# Swapping side chains on a minibinder for an MmcB-related protein

The binder covered a mixed surface on a DNA repair protein MmcB-related protein from Pseudomonadota: a helical stretch bearing leucines and acidic side chains, and a neighbouring strand and loops bearing arginines. All structures and binding effects described here were computed, and none was measured.

Target sequence: MPSPEHDKLTAMGAKWFKKNGFPVVTTEIWAAGSRERPDVLGFRSMCSGVIEVKVSLSDFRADRLKPERVSGGLGNYRFYLCPEGLIRPEDLPVRWGLLYAKGRSVVPVVSPPGNLWPGVPRNALEEDLAAEWLPFLHRPDLDAERAALFSIARRLS

Starting binder, 94 residues: SLYKKMLKYAEETKNSDDDDVLVELPVELPDGDEYSAFLIKDKKSLVYSAEKGKPVAEITEKALEKIESLGELQDLIFKNKKKIKKSGGIVIIN

The predicted pose of the binder on its target:
């Protein structure tokens, strides 16, 4: 079972996604064909988001070395969420963001500006308009994301 | 401005004079509602609601010229959301 601190931050992360316009958010992922089980998975119509909760530095260091960080995985936008100060911005994997739990608040430390959350650009205009977000944009395993969405939708039916 | 970028893109990608829709930009609001902004043939900008599958607003050329970014477009539509939800027709955004 995850620790009480881990559970608290997971719930805070889920709430943070909802607040940022993710209408579909789950902390209980069960997707066929996916080896990744993120702590929080959220969807907007044009993108997906992942939050990985870390409450120890050693667990973070082990996690960032995983092969899934190179290719595949879940989430167009991916964040670590940790207690304030645990993970330093300079230690983040490429394209990952960072959120601090500060009291009851989630504070973005490394993130794109605003609340745009663009999908993968479909043309040059969209690429230009999304320029500040592109450095944070991952290429997830779309089959795995489809399976995750089906699992979520099946629970609602 | 966003408007100038849309016009430039429309000119660079023009397929034929028959095309009524010149540019389409998906716009998701902070609460997750889905809209699209269309620049159409007469340089009007229509806002479509994904949920309703129809136009729900028109952004005047003057208002569109003041917008510098996609985020500002998002904010402008969000500001008028209550009006759009209450209206059965097309809301004019100035």
């Amino acid at each position: 079972m995850p620790s009480p601190e881990h559970d608290k931050l997971t719930a805070m992360g889920a709430k943070w996604f909802k607040k940022n316009g993710f209408p579909v958010v789950t902390t209980e992922i069960w997707a066929a064909g996916s080896r990744e089980r993120p702590d929080v998975l959220g969807f907007r119509s044009m993108c997906s988001g992942v939050i990985e909760v870390k409450v120890s530095l050693s667990d973070f260091r082990a996690d960032r070395l995983k092969p899934e960080r190179v290719s595949g995985g879940l989430g167009n936008y991916r964040f670590y969420l940790c207690p304030e100060g645990l993970i330093r911005p300079e230690d983040l994997p490429v394209r990952w963001g960072l959120l601090y739990a500060k009291g009851r608040s989630v504070v973005p430390v490394v993130s794109p500006p605003g609340n745009l959350w663009p999908g993968v650009p479909r043309n040059a205009l969209e690429e230009d308009l999304a320029a500040e977000w592109l450095p944070f944009l991952h290429r997830p395993d779309l089959d795995a994301e489809r399976a995750a969405l089906f699992s979520i939708a099946r629970r609602l039916s | 401005s966003l408007y100038k970028k849309m016009l430039k893109y429309a000119e660079e990608t023009k397929n034929s004079d028959d095309d009524d829709v010149l540019v389409e930009l998906p716009v998701e609001l902070p609460d997750g509602d889905e809209y699209s902004a269309f620049l159409i043939k007469d340089k009007k900008s229509l806002v479509y609601s994904a949920e309703k599958g129809k136009p729900v607003a028109e952004i005047t050329e003057k208002a569109l010229e003041k917008i510098e970014s996609l985020g500002e477009l998002q904010d402008l539509i969000f500001k008028n959301k209550k009006k759009i939800k209450k209206s059965g027709g097309i809301v004019i955004i100035n």

At the start, the binder's first helix lay against target Asn123, Leu125, Asp128 and Leu129, while its first strand ran from target Arg122 to Arg44, Ser45 and Met46. Each trial applied several swaps to the best binder so far, called the parent.

## Trial 1: E24Q, P26S, E34Y

E24Q, P26S and E34Y gave a poorer predicted binder. In the parent, Glu24 formed a salt bridge with target Arg122, Pro26 rested against that arginine, and Glu34 hydrogen-bonded to target Ser45. The variant could not be placed reliably, so its contacts were unknown. Changing both partners of Arg122 may have mattered.

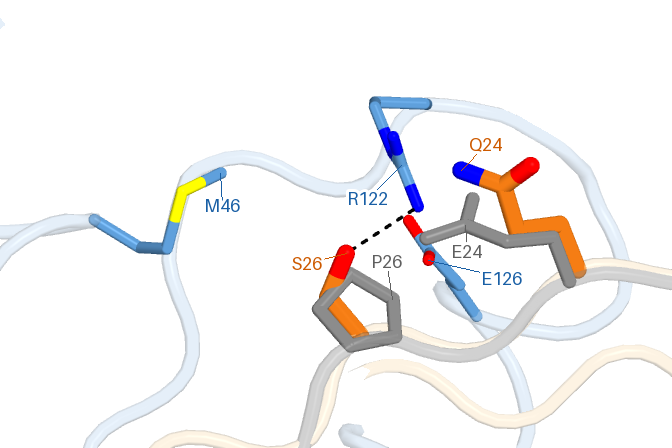
P26S and E24Q near target Met46, Arg122 and Glu126, with old side chains gray, new ones orange and target residues blue. These views use one predicted model apiece and draw its polar contacts as dashes; the text counts only contacts that most of the models share.

## Trial 2: K5R, E24H, P30A

With K5R, E24H and P30A, the design was about level by the score, and the parent stayed. Binder Arg5 kept the salt bridge to target Asp128, and Ala30 kept the backbone hydrogen bond to target Gly21. Binder His24 replaced the salt bridge to target Arg122 with hydrogen bonds, while Leu29 gained a backbone bond to target Arg44. Each swapped position thus retained its partner.

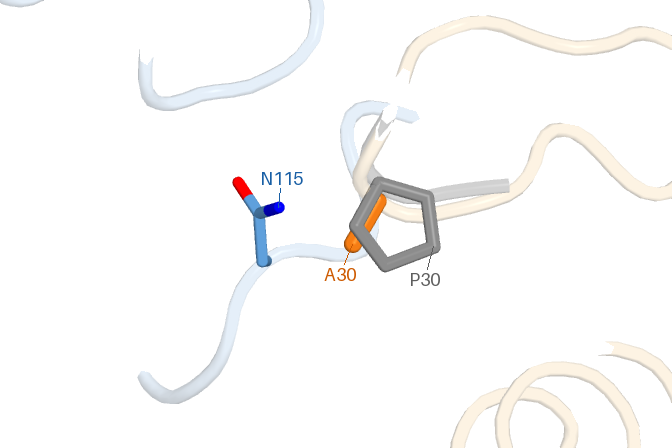
P30A beside target Asn115.

## Trial 3: E24I, E28R

The pair E24I and E28R was far inferior by the score, with no dependable pose. Binder Glu28 had formed a salt bridge with target Arg44 and hydrogen bonds with Ser45 and Met46. Arginine there would probably repel Arg44, and isoleucine at binder position 24 offered no polar side chain to target Arg122.

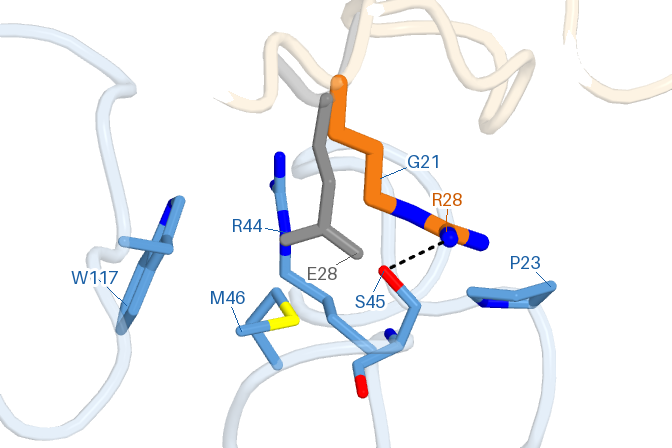
E28R among target Gly21, Pro23, Arg44, Ser45, Met46 and Trp117.

## Trial 4: E28T, G32M, Q74N

Combining E28T, G32M and Q74N produced a much poorer predicted binder, again without a trustworthy placement. Binder Gly32 and Gln74 had only grazed the target. Suspicion therefore fell on position 28, where short, neutral threonine could not reproduce the salt bridge to target Arg44.

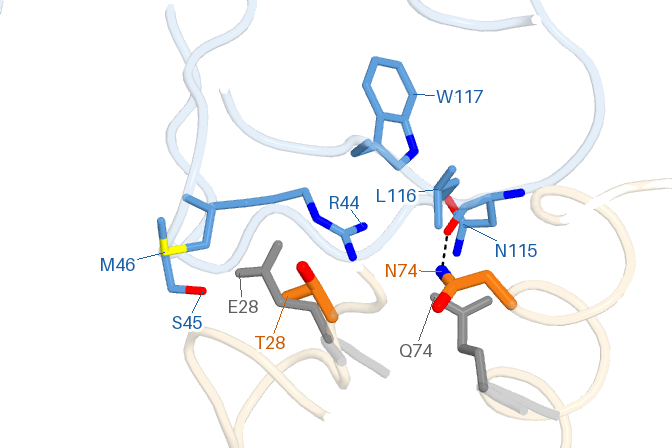
E28T and Q74N with target Arg44, Ser45, Met46, Asn115, Leu116 and Trp117.

## Trial 5: L2F, E24D, P26V

L2F, E24D and P26V left the design far inferior by the score. Binder Leu2 had packed against target Leu129, and Glu24 and Pro26 against or beside target Arg122. Aspartate kept the charge with less reach, and valine gave up proline's backbone restraint, but the uncertain pose left the cause open.

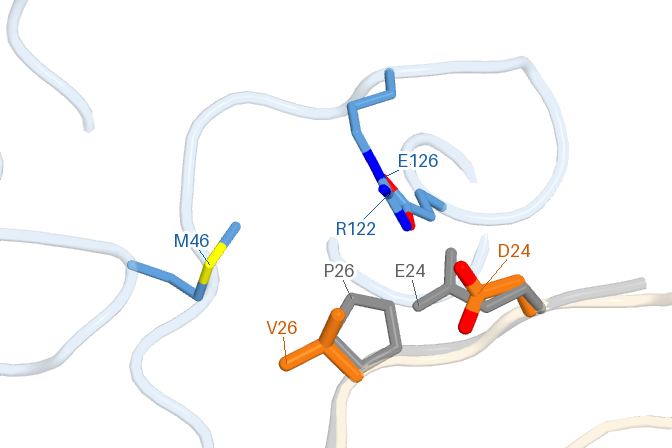
P26V and E24D near target Met46, Arg122 and Glu126.

## Trial 6: Y9H, I67L

Y9H with I67L made a better predicted binder, which became the parent. Binder His9 packed against target Asn123 and Leu125 as tyrosine had, and loop position 67 made no lasting contact with either side chain. Binder Lys5 gained packing against target Asp128, but such similar contacts did little to explain the gain.

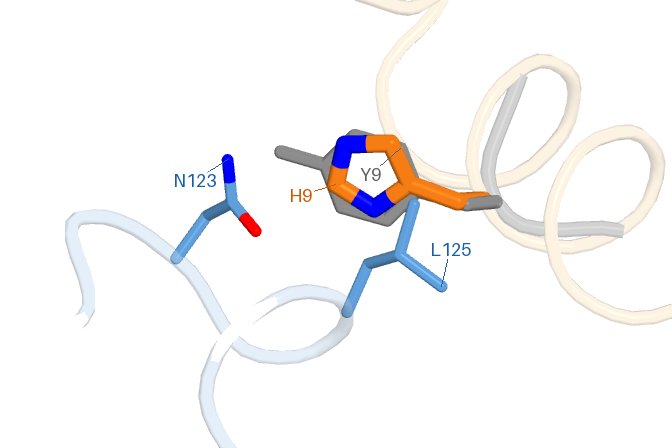
Y9H against target Asn123 and Leu125.

## Trial 7: D31N, S45P, S69T

The loop swaps D31N, S45P and S69T were superior by the score and were carried forward. Binder Asn31 brushed target Gly21 as aspartate had, and binder positions 45 and 69 still had no steady contact. Binder Leu25 even lost its packing on target Leu125. The contacts did not account for the improvement, though proline may have stiffened its loop.

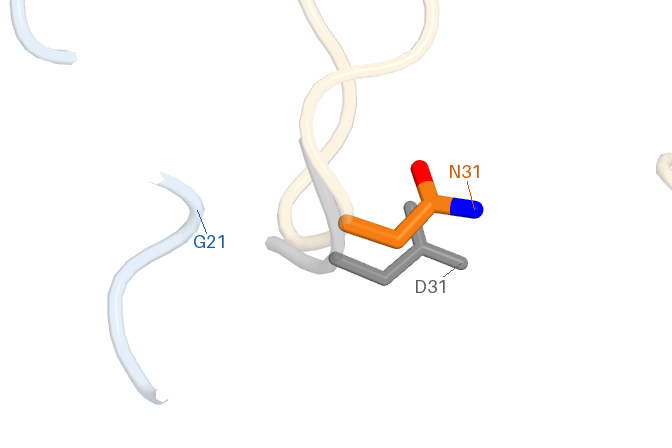
D31N beside target Gly21.

## Trial 8: V23A, L29F

A much poorer predicted binder came from V23A and L29F, and no convincing pose emerged. Binder Val23 had scarcely reached target Leu125, and Leu29 bonded to target Arg44 through its backbone. Since neither side chain did much at the interface, the swaps may have disturbed the packing of the binder's own first strand.

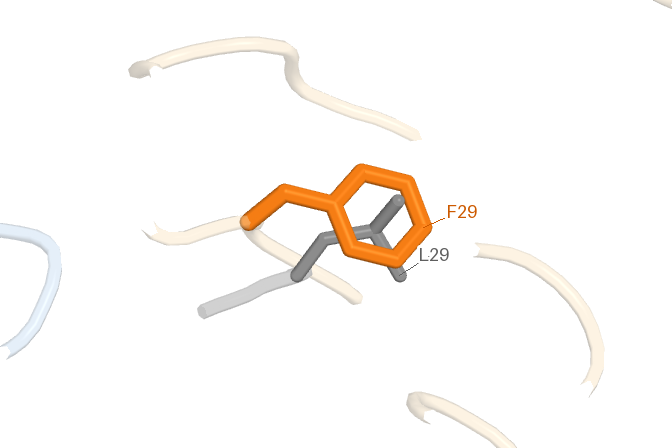
L29F, with no target residue near enough to draw.

## Trial 9: E28D, G32F, E34D

Together, E28D, G32F and E34D were far inferior by the score. Binder Asp28 still paired with target Arg44 and bonded to Ser45, but no longer engaged Met46. Binder Phe32 and Asp34 made no steady contact. The strand appeared to shift: Pro26 left target Arg122 for Gly119 and Glu126, Leu25 lost target Leu129, and Pro30 lost target Gly21. Keeping the charge at position 28 was not enough in this combination.

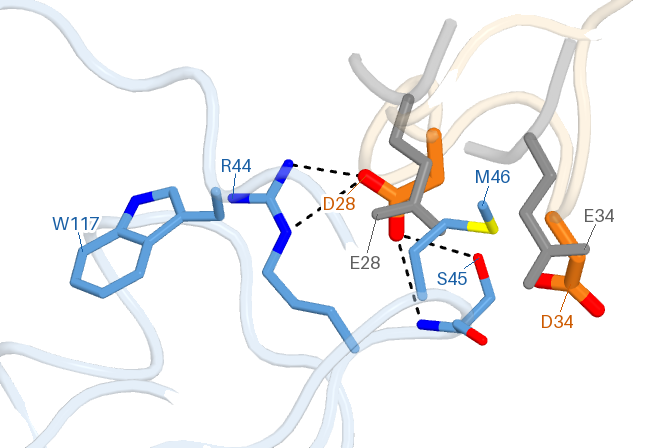
E28D and E34D with target Arg44, Ser45, Met46 and Trp117.

## Trial 10: L25Q, E34V

L25Q and E34V yielded a much poorer predicted binder. Binder Gln25 still touched target Leu129, but a polar amide probably suited that greasy partner less than leucine did. Binder Val34 retained only a faint contact with target Ser45, and Glu28 lost its hydrogen bond to the backbone of target Met46.

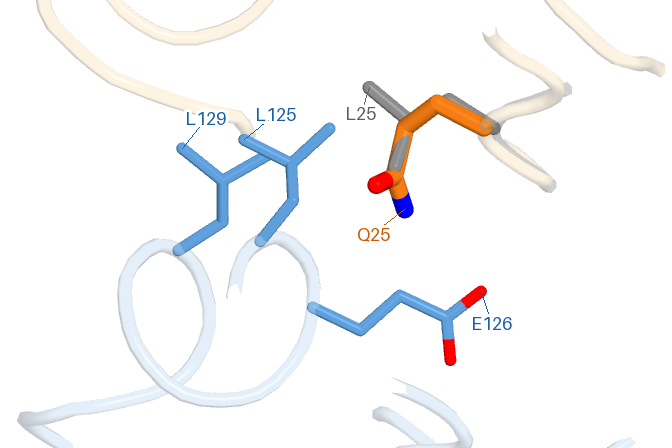
L25Q near target Leu125, Glu126 and Leu129.

## Trial 11: H9M, L25Y, L70Y

By the score, H9M, L25Y and L70Y were far inferior, and the binder could not be positioned with confidence. Binder Leu25 and Leu70 had packed against target Leu129 and Leu116, respectively, and bulkier tyrosines may have crowded those contacts. Methionine also removed the binder ring that had rested on target Asn123 and Leu125.

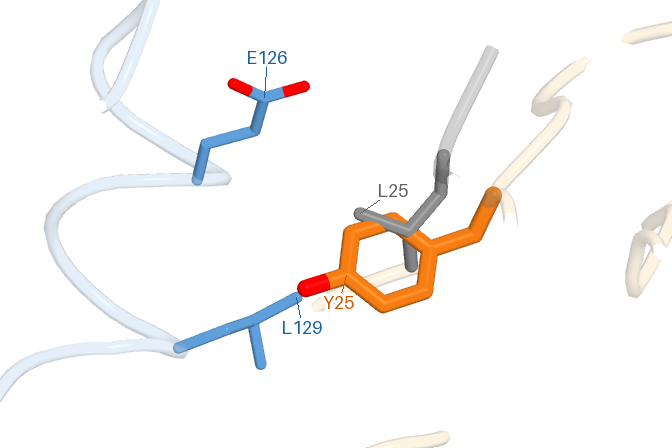
L25Y near target Glu126 and Leu129.

## Trial 12: E34A, A37L

E34A and A37L, both in the second strand, gave a better predicted binder and the next parent. Binder Ala34 only skimmed target Ser45, so glutamate's packing there appeared dispensable. Binder Leu37, like the alanine before it, made no steady target contact, but Gln74 gained packing against target Leu116. Improved packing within the binder was one possible explanation.

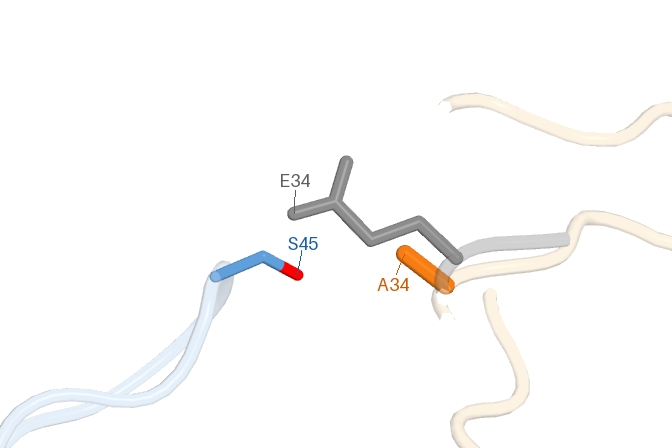
E34A beside target Ser45.

## Trial 13: K5Q, V23F

With K5Q and V23F, the design became far inferior by the score. Binder Gln5 lost the salt bridge to target Asp128 and merely grazed Leu125. Binder Phe23 packed against target Leu125 more fully than valine had. That contact may have been too little to offset the lost charge pair, or the large ring may itself have fitted badly.

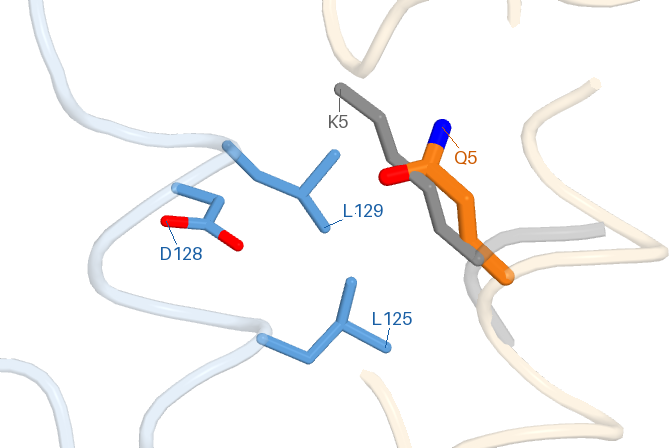
K5Q near target Leu125, Asp128 and Leu129.

## Trial 14: H9Y, E28Y, N94D

H9Y, E28Y and N94D made a poorer predicted binder. Binder Tyr9 kept histidine's partners, and position 94 remained without a steady contact. Binder Tyr28 packed against target Met46 and Pro118 but gave up glutamate's salt bridge and hydrogen bonds, a likely cost. Binder Leu2 also lost target Leu129, and Pro26 exchanged target Met46 for Glu126.

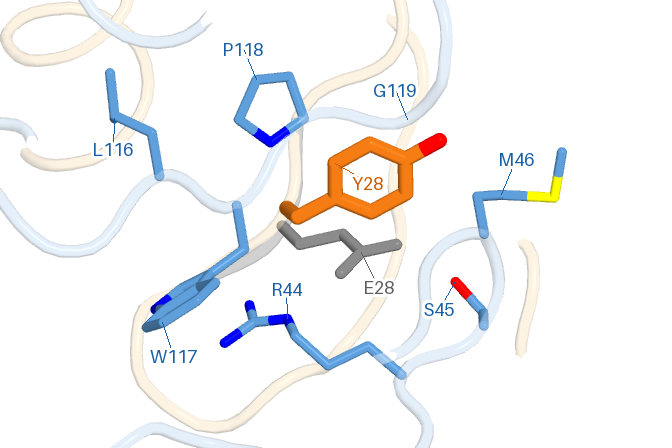
E28Y among target Arg44, Ser45, Met46, Leu116, Trp117, Pro118 and Gly119.

## Trial 15: L25A, L70I

The combination of L25A and L70I proved far inferior by the score. Binder Ala25 hardly reached target Leu129, and neighbouring Pro26 lost its packing on target Met46 and Arg122. Binder Ile70 packed more closely against target Leu116 and Leu129 than leucine had, apparently without compensating for the loosened strand.

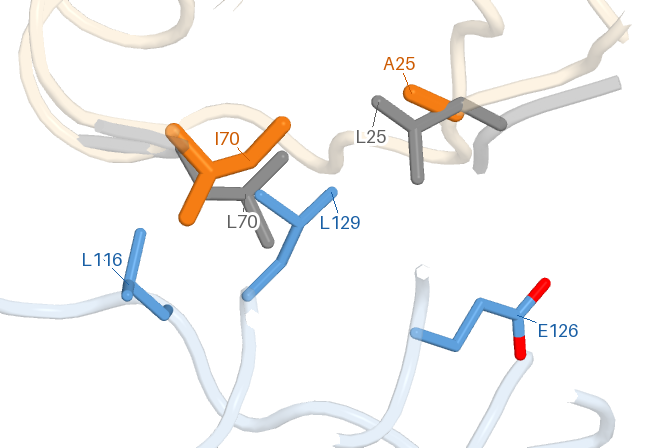
L70I and L25A with target Leu116, Glu126 and Leu129.

## The final design

The design from trial 12 was the best overall, a far better predicted binder than the start, with a confidently modelled interface. It carried Y9H, D31N, E34A, A37L, S45P, I67L and S69T.

Final binder: SLYKKMLKHAEETKNSDDDDVLVELPVELPNGDAYSLFLIKDKKPLVYSAEKGKPVAEITEKALEKLETLGELQDLIFKNKKKIKKSGGIVIIN

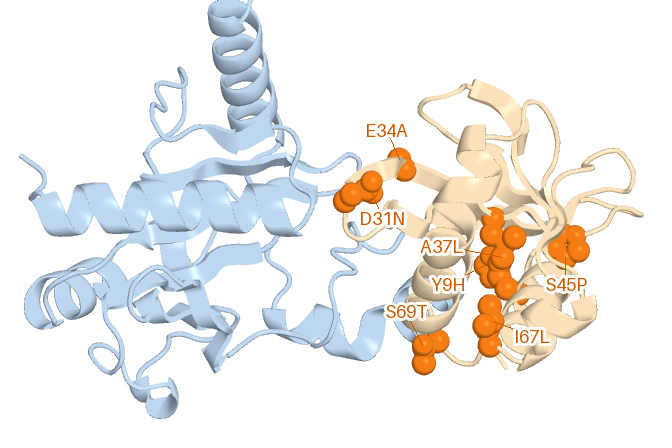
The whole final complex, with the target pale blue, the binder pale orange and side chains that differ from the start as orange spheres.

## What this target wants from a binder

Because swaps always came in groups, these preferences are inferences. The predictions favored glutamate at binder position 28, where it paired with target Arg44 and hydrogen-bonded to Ser45 and Met46. They favored leucine at position 25 against target Leu129, which binder Leu2 also covered, and proline at 26 against target Met46 and Arg122. Position 5 suited a positive charge facing target Asp128, and position 24 a hydrogen-bonding partner for target Arg122, with glutamate retained and histidine tolerated.

Binder His9 lay against target Asn123 and Leu125, and Gln74 engaged target Asn115 and Leu116. Backbone bonds from binder Leu29 and Pro30 to target Arg44, Gly21 and Asn115 completed the interface.

The predictions disfavored designs that shortened, neutralized or reversed the charge of binder Glu28, made Leu25 smaller, bulkier or polar, replaced Val23, Pro26 or Leu29, or removed the charge at position 5. The gains came from leaving those residues intact and adjusting positions at the edge of the interface or away from it.